The starting design is a nanobody that sits against a DUF1877 family protein from Burkholderiales, mainly through its CDR2 loop.

Target sequence: MLTDILVASTEDIPAILSGESANWPILKFKALDNMVLAGLWSALGGTTATEFEGEKHLRAHTQERWVFEFPEDFVRRLSAAQSEAIPGISAVWAKHDEMVHMGAEGPAIEPLVEALTKFAREATSQGKRLFLSMSL

Starting nanobody: QVQLVETGGGLVQPGGSLRLSCAASGFDVGRYTMGWARQVPGKGLEWVSRILVFDFPIYQDSVKGRFTISRDNAKSTVYLQMNSLKPEDTAVYYCAKSVVSGGRPHWLWGQGTQVTVSS

Computed backbone of the complex, before any changes:
């Protein structure tokens, strides 16, 4: 499963869903889905991590592609995370069941958490949102 | 027994391309951070690229846009595609696997493969 995180606006959702190329800032992953990211949301102190696991933030889908919008509070907490907090966030996320199955350890995922905090700041600085696009 | 075997090195002209392969055995390559580091004789070892879980790549600034790290879990192989090669890319290239022990990152290294970029 391909999993992309994009800086975009809500009006971009149809283009994201169709798989069109655009000049969106993008981080490309595999298997970094909403279930795994819910663990990061929890590691940031989110009290409603199960909302991201469910359909509440699913904005559009086809049989082959699903577009989730990150909760605004998720993006805000990512943007606000300072370098000093990254080891702690990473350690908590690494203990999430989905991450344990991946064999990831906290220090090994710190660069990933750092990249996500920077990406969230980019979205915030542009007045834009973060989206997760999952495709087969 | 865990092993890493690098292949694909050689002599190439500036501007040329090479693809390095790291054949891994004894573990699931998808579950670990894998990487490539290089060493010019008489100098220290430097990271070139790493691929984290979720296939997230990290590159040294000097190779961004020219090199691509990837892995194929079904073939237990990690690749480094090197394009637009320069003489300063001349080095022995080593494949690396993260070792999960005691909460500290350690690395298991392969034997290395020589890359020479020369006119």
């Amino acid at each position: 499963m391909l999993t992309d995180i994009l800086v975009a606006s809500t009006e971009d959702i149809p283009a994201i869903l169709s798989g069109e190329s655009a000049n969106w800032p993008i981080l490309k992953f595999k298997a970094l889905d909403n279930m795994v990211l819910a663990g990061l949301w929890s590691a940031l102190g989110g009290t409603t991590a199960t909302e991201f696991e469910g359909e509440k933030h699913l904005r559009a889908h086809t049989q082959e592609r699903w577009v989730f919008e990150f909760p605004e509070d998720f993006v805000r907490r990512l943007s606000a995370a300072q370098s000093e907090a990254i080891p702690g966030i990473s350690a908590v996320w690494a203990k999430h069941d989905e991450m344990v199955h991946m064999g990831a350890e906290g220090p090994a995922i710190e660069p990933l958490v750092e990249a996500l905090t920077k990406f969230a700041r980019e979205a915030t600085s542009q007045g834009k949102r973060l989206f997760l696009s999952m495709s087969l | 027994q865990v092993q890493l075997v690098e292949t694909g090195g050689g002599l190439v002209q500036p501007g040329g391309s090479l693809r390095l392969s790291c054949a891994a055995s004894g573990f699931d390559v998808g579950r670990y951070t894998m990487g490539w580091a290089r060493q010019v004789p008489g100098k220290g070892l430097e990271w070139v690229s790493r691929i984290l879980v979720f296939d997230f790549p990290i590159y040294q600034d000097s190779v961004k846009g020219r090199f691509t790290i990837s892995r194929d879990n079904a073939k237990s192989t990690v690749y480094l595609q090197m394009n637009s090669l320069k003489p300063e890319d001349t080095a022995v290239y080593y494949c690396a696997k993260s070792v999960v022990s005691g909460g500290r990152p350690h690395w298991l290294w392969g034997q290395g493969t020589q890359v020479t970029v020369s006119s």

Numbering is sequential along each chain, with no antibody scheme. The binder's Phe54 fills a largely hydrophobic pocket between a target strand, loop and helices, flanked by Leu52, Val53, Asp55 and Phe56. Its Ile58 rests on target Pro111, and its Val100, in CDR3, meets target Glu105.

All structures and binding outcomes here are computed predictions, with no measurements behind them. Each candidate is made from, and compared with, the best design so far, called the template.

## F54I

The binder's Phe54 touches target Phe29, Lys30, Ala31, Leu32, Val36, Met99, Met102 and Leu112, and shares a backbone hydrogen bond with Lys30. Is F54I a good idea or a bad one for binding?

Prediction: A bad one; binding drops. No reliable pose emerges. Isoleucine probably cannot fill the space the flat ring occupies.

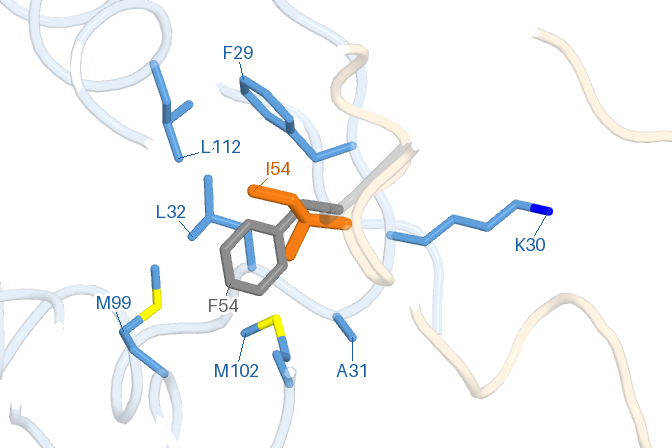
F54I, with the old side chain gray, the new one orange, and target residues including Phe29, Met99 and Leu112 blue. The close-ups each come from a single predicted structure, whose polar contacts are dashed; the discussion ignores those that don't recur across predictions.

## V53L

The binder's Val53 leans on Ala104 in a target loop. Is binding better after V53L, or not?

Prediction: Better, yes, and this candidate becomes the template. Leu53 touches the same alanine, and its longer reach may give a snugger fit.

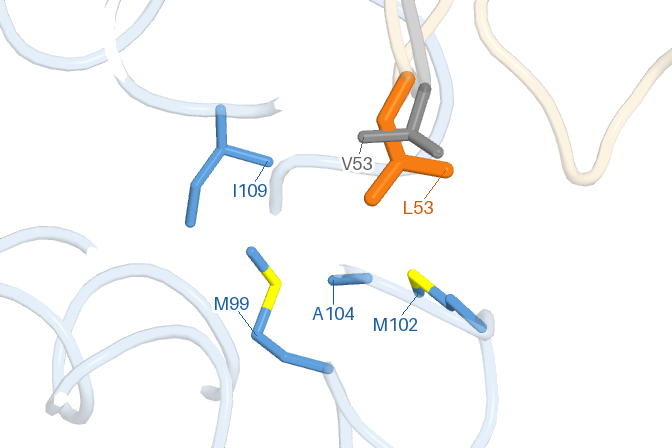
V53L beside target Met99, Met102, Ala104 and Ile109.

## S101I

The binder's Ser101, in CDR3, has no lasting contact with the target. Can S101I be regarded as beneficial for binding?

Prediction: No, it is inconsequential, and serine stays. Isoleucine finds no partner either, which probably explains the similar result.

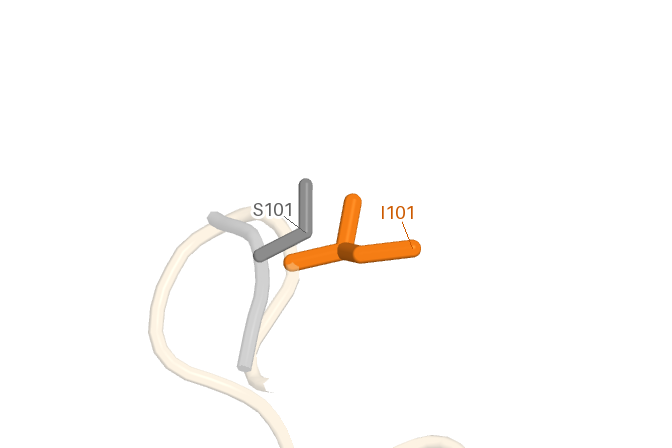
S101I, with no target residue near enough to draw.

## F54L

The binder's Phe54 nestles among target Phe29, Leu32, Met99 and their neighbours. What about F54L: good idea or bad?

Prediction: Bad; binding drops sharply. The candidate cannot be placed with confidence. Leucine is also hydrophobic, so the pocket seems to need a particular shape as well.

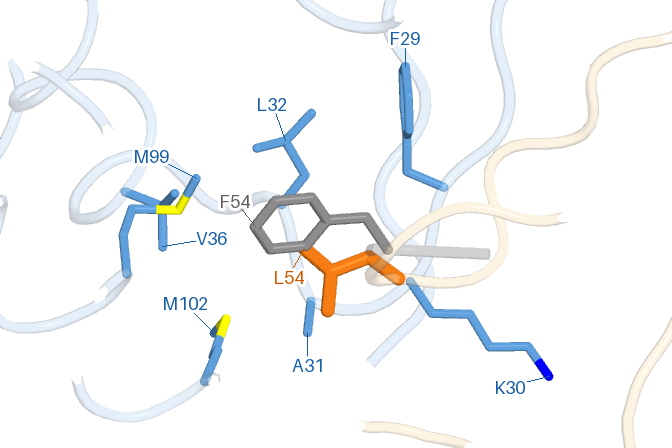
F54L laid onto the template's pose, among target Phe29, Leu32, Val36 and Met99.

## Y32H

The binder's Tyr32, in CDR1, does not consistently touch the target. Is binding better after Y32H, or not?

Prediction: Better, yes. The template now carries V53L and Y32H. His32 makes no lasting contact either, so the contacts do not explain the gain.

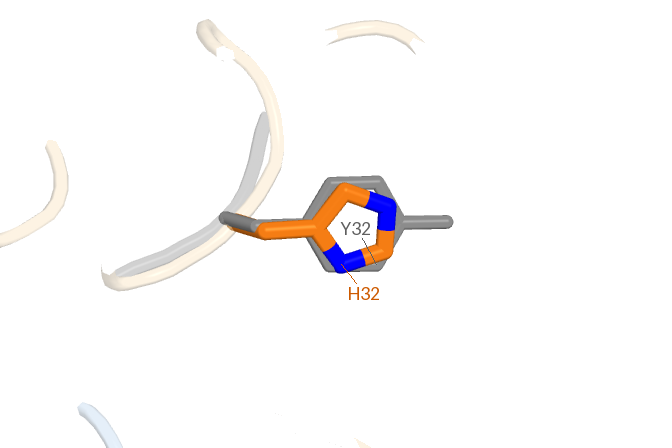
Y32H, with no target residue within drawing range.

## F54H

The binder's Phe54 sets its ring against nonpolar target residues such as Val36 and Leu112. Can F54H be regarded as beneficial for engaging the target?

Prediction: No, it is strongly detrimental. The pose becomes uncertain. Histidine keeps a flat ring, but one probably too small and polar for this pocket.

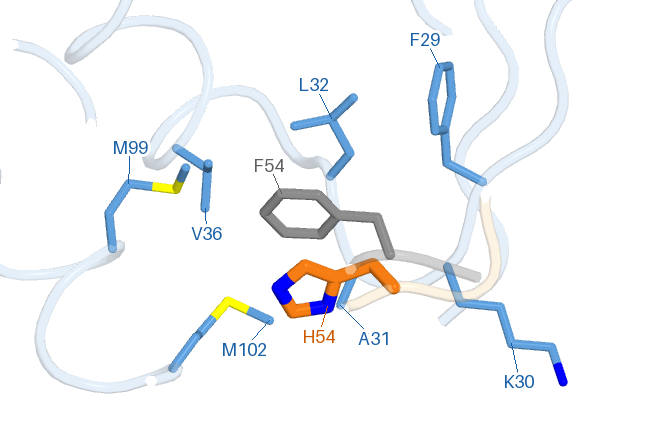
F54H laid onto the template's pose, near target Phe29, Val36 and Met102.

## F54W

Target Leu32, Met99 and Met102 help enclose the binder's Phe54. Is F54W a good idea or a bad one?

Prediction: A bad one; binding falls steeply. No dependable pose is found. Tryptophan's double ring may be too bulky, suggesting that aromatic character alone is insufficient.

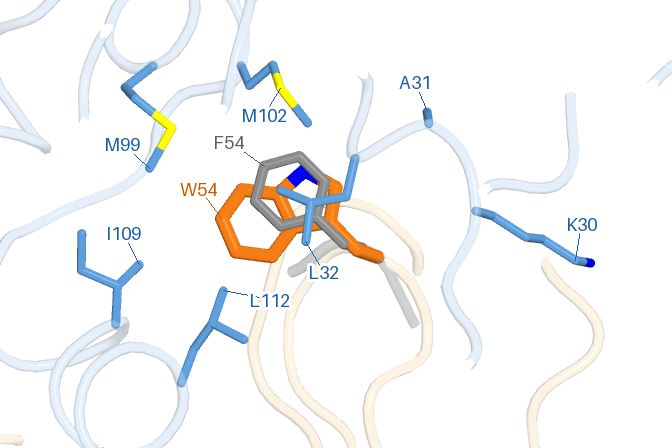
F54W among target Leu32, Met99, Met102, Ile109 and Leu112.

## D55G

The binder's Asp55 lies against target Lys30 and forms a salt bridge with it. Is binding better after D55G, or not?

Prediction: No, it is far worse. The binder's placement is unclear. Glycine removes both charge and packing, and its flexibility may loosen the loop that holds Phe54.

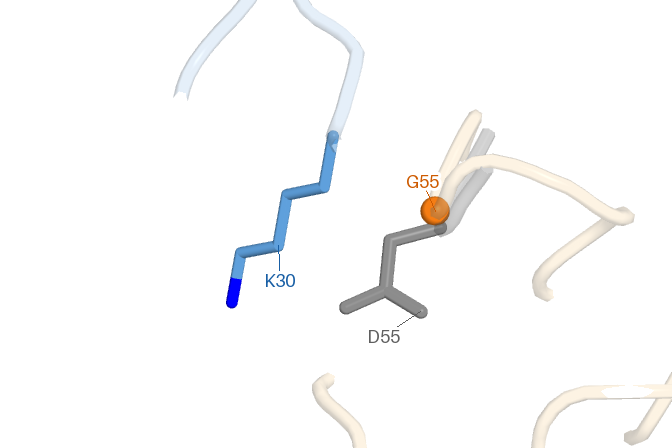
D55G beside target Lys30.

## L52F

In the template, the binder's Leu52 rests on Pro111 and Leu112 of a target helix. Can L52F be regarded as beneficial?

Prediction: No, it is detrimental. Phe52 keeps Pro111 but loses Leu112, and the binder's Ile58 comes off Pro111. The ring probably fits this helix less well than leucine does.

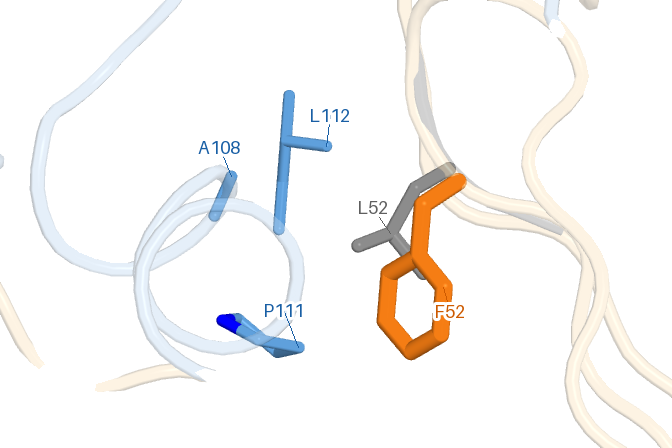
L52F beside target Ala108, Pro111 and Leu112.

## D55A

The binder's Asp55 pairs its negative charge with target Lys30. So, D55A: good idea or bad?

Prediction: Bad; binding drops. Ala55 still touches Lys30, but the salt bridge is gone, as is the contact of binder Ile58 with target Pro111. Alanine may cost less than glycine because it retains some packing and backbone restraint.

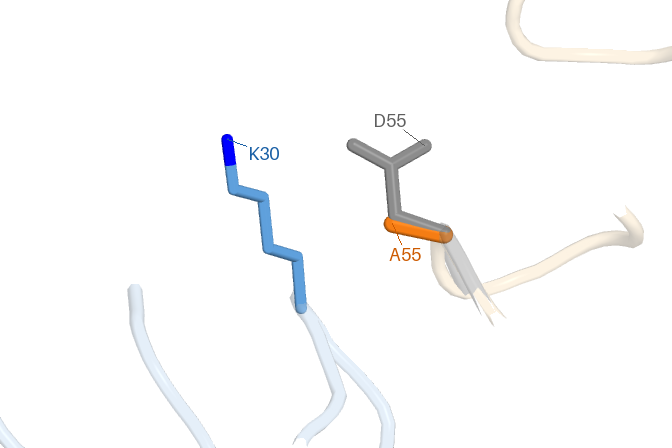
D55A next to target Lys30.

## R31L

In the template, the binder's Arg31, in CDR1, hydrogen-bonds to the backbone of target His101. Is binding better after R31L, or not?

Prediction: No, it is worse. Leu31 only grazes target Met102. Its side chain cannot donate a hydrogen bond, which likely accounts for the loss.

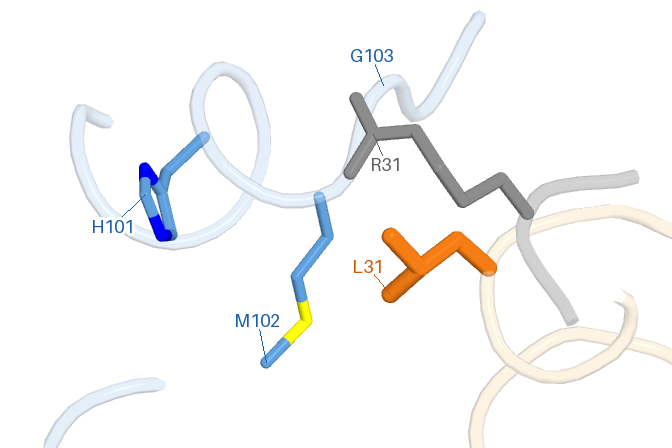
R31L near target His101, Met102 and Gly103.

## L52E

The binder's Leu52 covers target Pro111 and Leu112. Can L52E be regarded as beneficial for engaging the target?

Prediction: No, it is highly detrimental. Glu52 touches only Pro111, and binder Arg31 loses its bond to target His101. A charge is probably costly against this nonpolar patch.

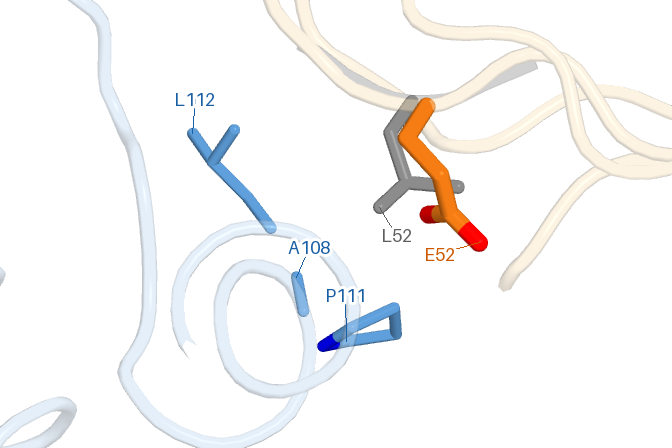
L52E near target Ala108, Pro111 and Leu112.

## F54N

The binder's Phe54 contacts target Phe29 on the strand and Met99 on a helix, among others. Is F54N a good idea or a bad one?

Prediction: A bad one; binding drops greatly. No trustworthy pose results. A small polar amide would likely leave the pocket underfilled.

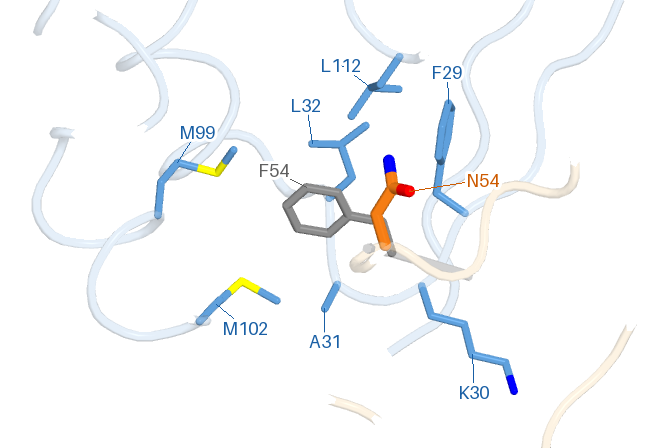
F54N laid onto the template's pose, among target Phe29, Met99 and Leu112.

## R31W

The binder's Arg31 reaches the backbone of target His101, near a helix end. Is binding better after R31W, or not?

Prediction: No, it is much worse. Trp31 merely brushes target His101 and Met102, without the hydrogen bond. The rigid ring apparently cannot stand in for arginine's long, flexible donor.

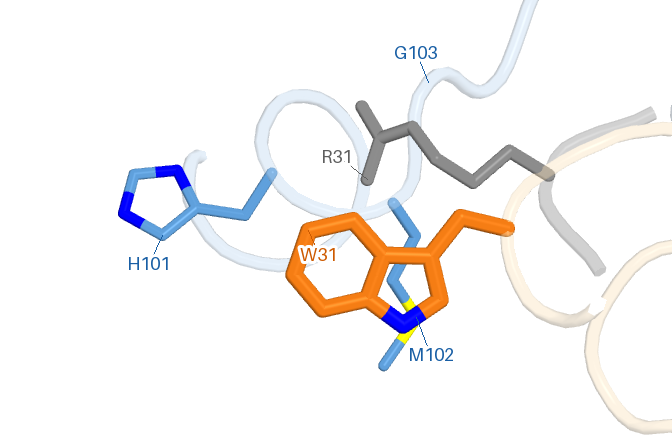
R31W beside target His101, Met102 and Gly103.

## F56M

The binder's Phe56 lies against target Phe29, Leu112 and Ala115. Can F56M be regarded as beneficial?

Prediction: No, it is severely detrimental. Met56 keeps Phe29 and Ala115 but trades Leu112 for target Leu27. The binder's Arg31 and Ile58 lose their contacts, and its Val100 shifts from target Glu105 to Pro107. The ring may therefore help seat the whole nanobody.

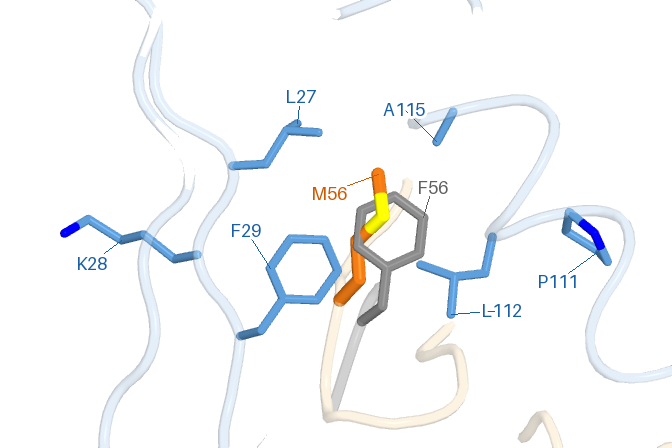
F56M among target Leu27, Phe29, Leu112 and Ala115.

## F54Q

The binder's Phe54 touches both pocket methionines, target Met99 and Met102. How about F54Q: good idea or bad?

Prediction: Bad; binding weakens greatly. The pose is unreliable. Glutamine reaches further than asparagine, but presumably suits the hydrophobic lining no better.

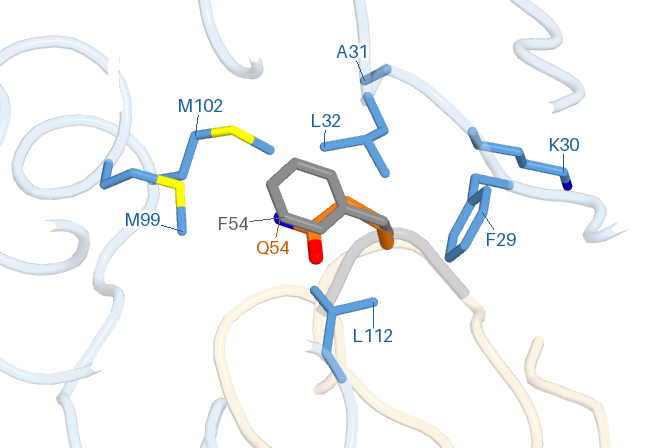
F54Q laid onto the template's pose, near target Phe29, Met99 and Met102.

## P105V

In the template, the binder's Pro105, in CDR3, touches target Pro107 at the start of a helix. Is binding better after P105V, or not?

Prediction: Yes, far better, and the mutation is kept. Val105 holds on to Pro107, which binder Val100 now also reaches. Binder Phe56 gains target Leu27, while binder Ile58 leaves Pro111. Replacing proline may free CDR3 to settle against the helix while staying hydrophobic.

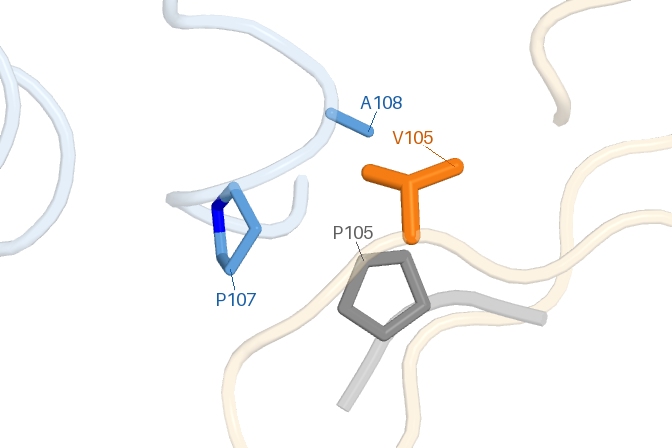
P105V beside target Pro107 and Ala108.

## What does this target want from a binder?

The best design of the series combines Y32H, V53L and P105V. It is predicted to bind far better than the start, with a confidently modelled interface.

Final nanobody: QVQLVETGGGLVQPGGSLRLSCAASGFDVGRHTMGWARQVPGKGLEWVSRILLFDFPIYQDSVKGRFTISRDNAKSTVYLQMNSLKPEDTAVYYCAKSVVSGGRVHWLWGQGTQVTVSS

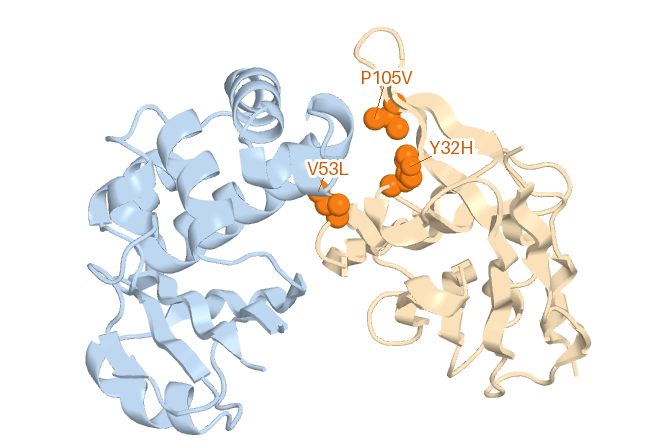
The final complex, with the target pale blue, the binder pale orange, and the Y32H, V53L and P105V side chains as orange spheres.

The predictions favor a hydrophobic CDR2 built around phenylalanine at binder position 54, where aliphatic, polar and other aromatic replacements all fall short. Beside it, they favor Phe56 spanning the target's strand and helix, Leu52 on target Pro111 and Leu112, and Leu53 on target Ala104.

Two polar contacts border this core: an acid at binder position 55 for target Lys30, and arginine at 31 for the backbone of target His101. In CDR3, valines at 100 and 105 cover target Pro107. Histidine is favored over tyrosine at binder position 32, though the reason is unclear.

On the binder, the predictions argue against replacing Phe54, swapping Phe56 for methionine, putting a bulky ring or an acid at 52, removing the charge at 55 (especially with glycine), and trading Arg31 for a hydrophobic residue.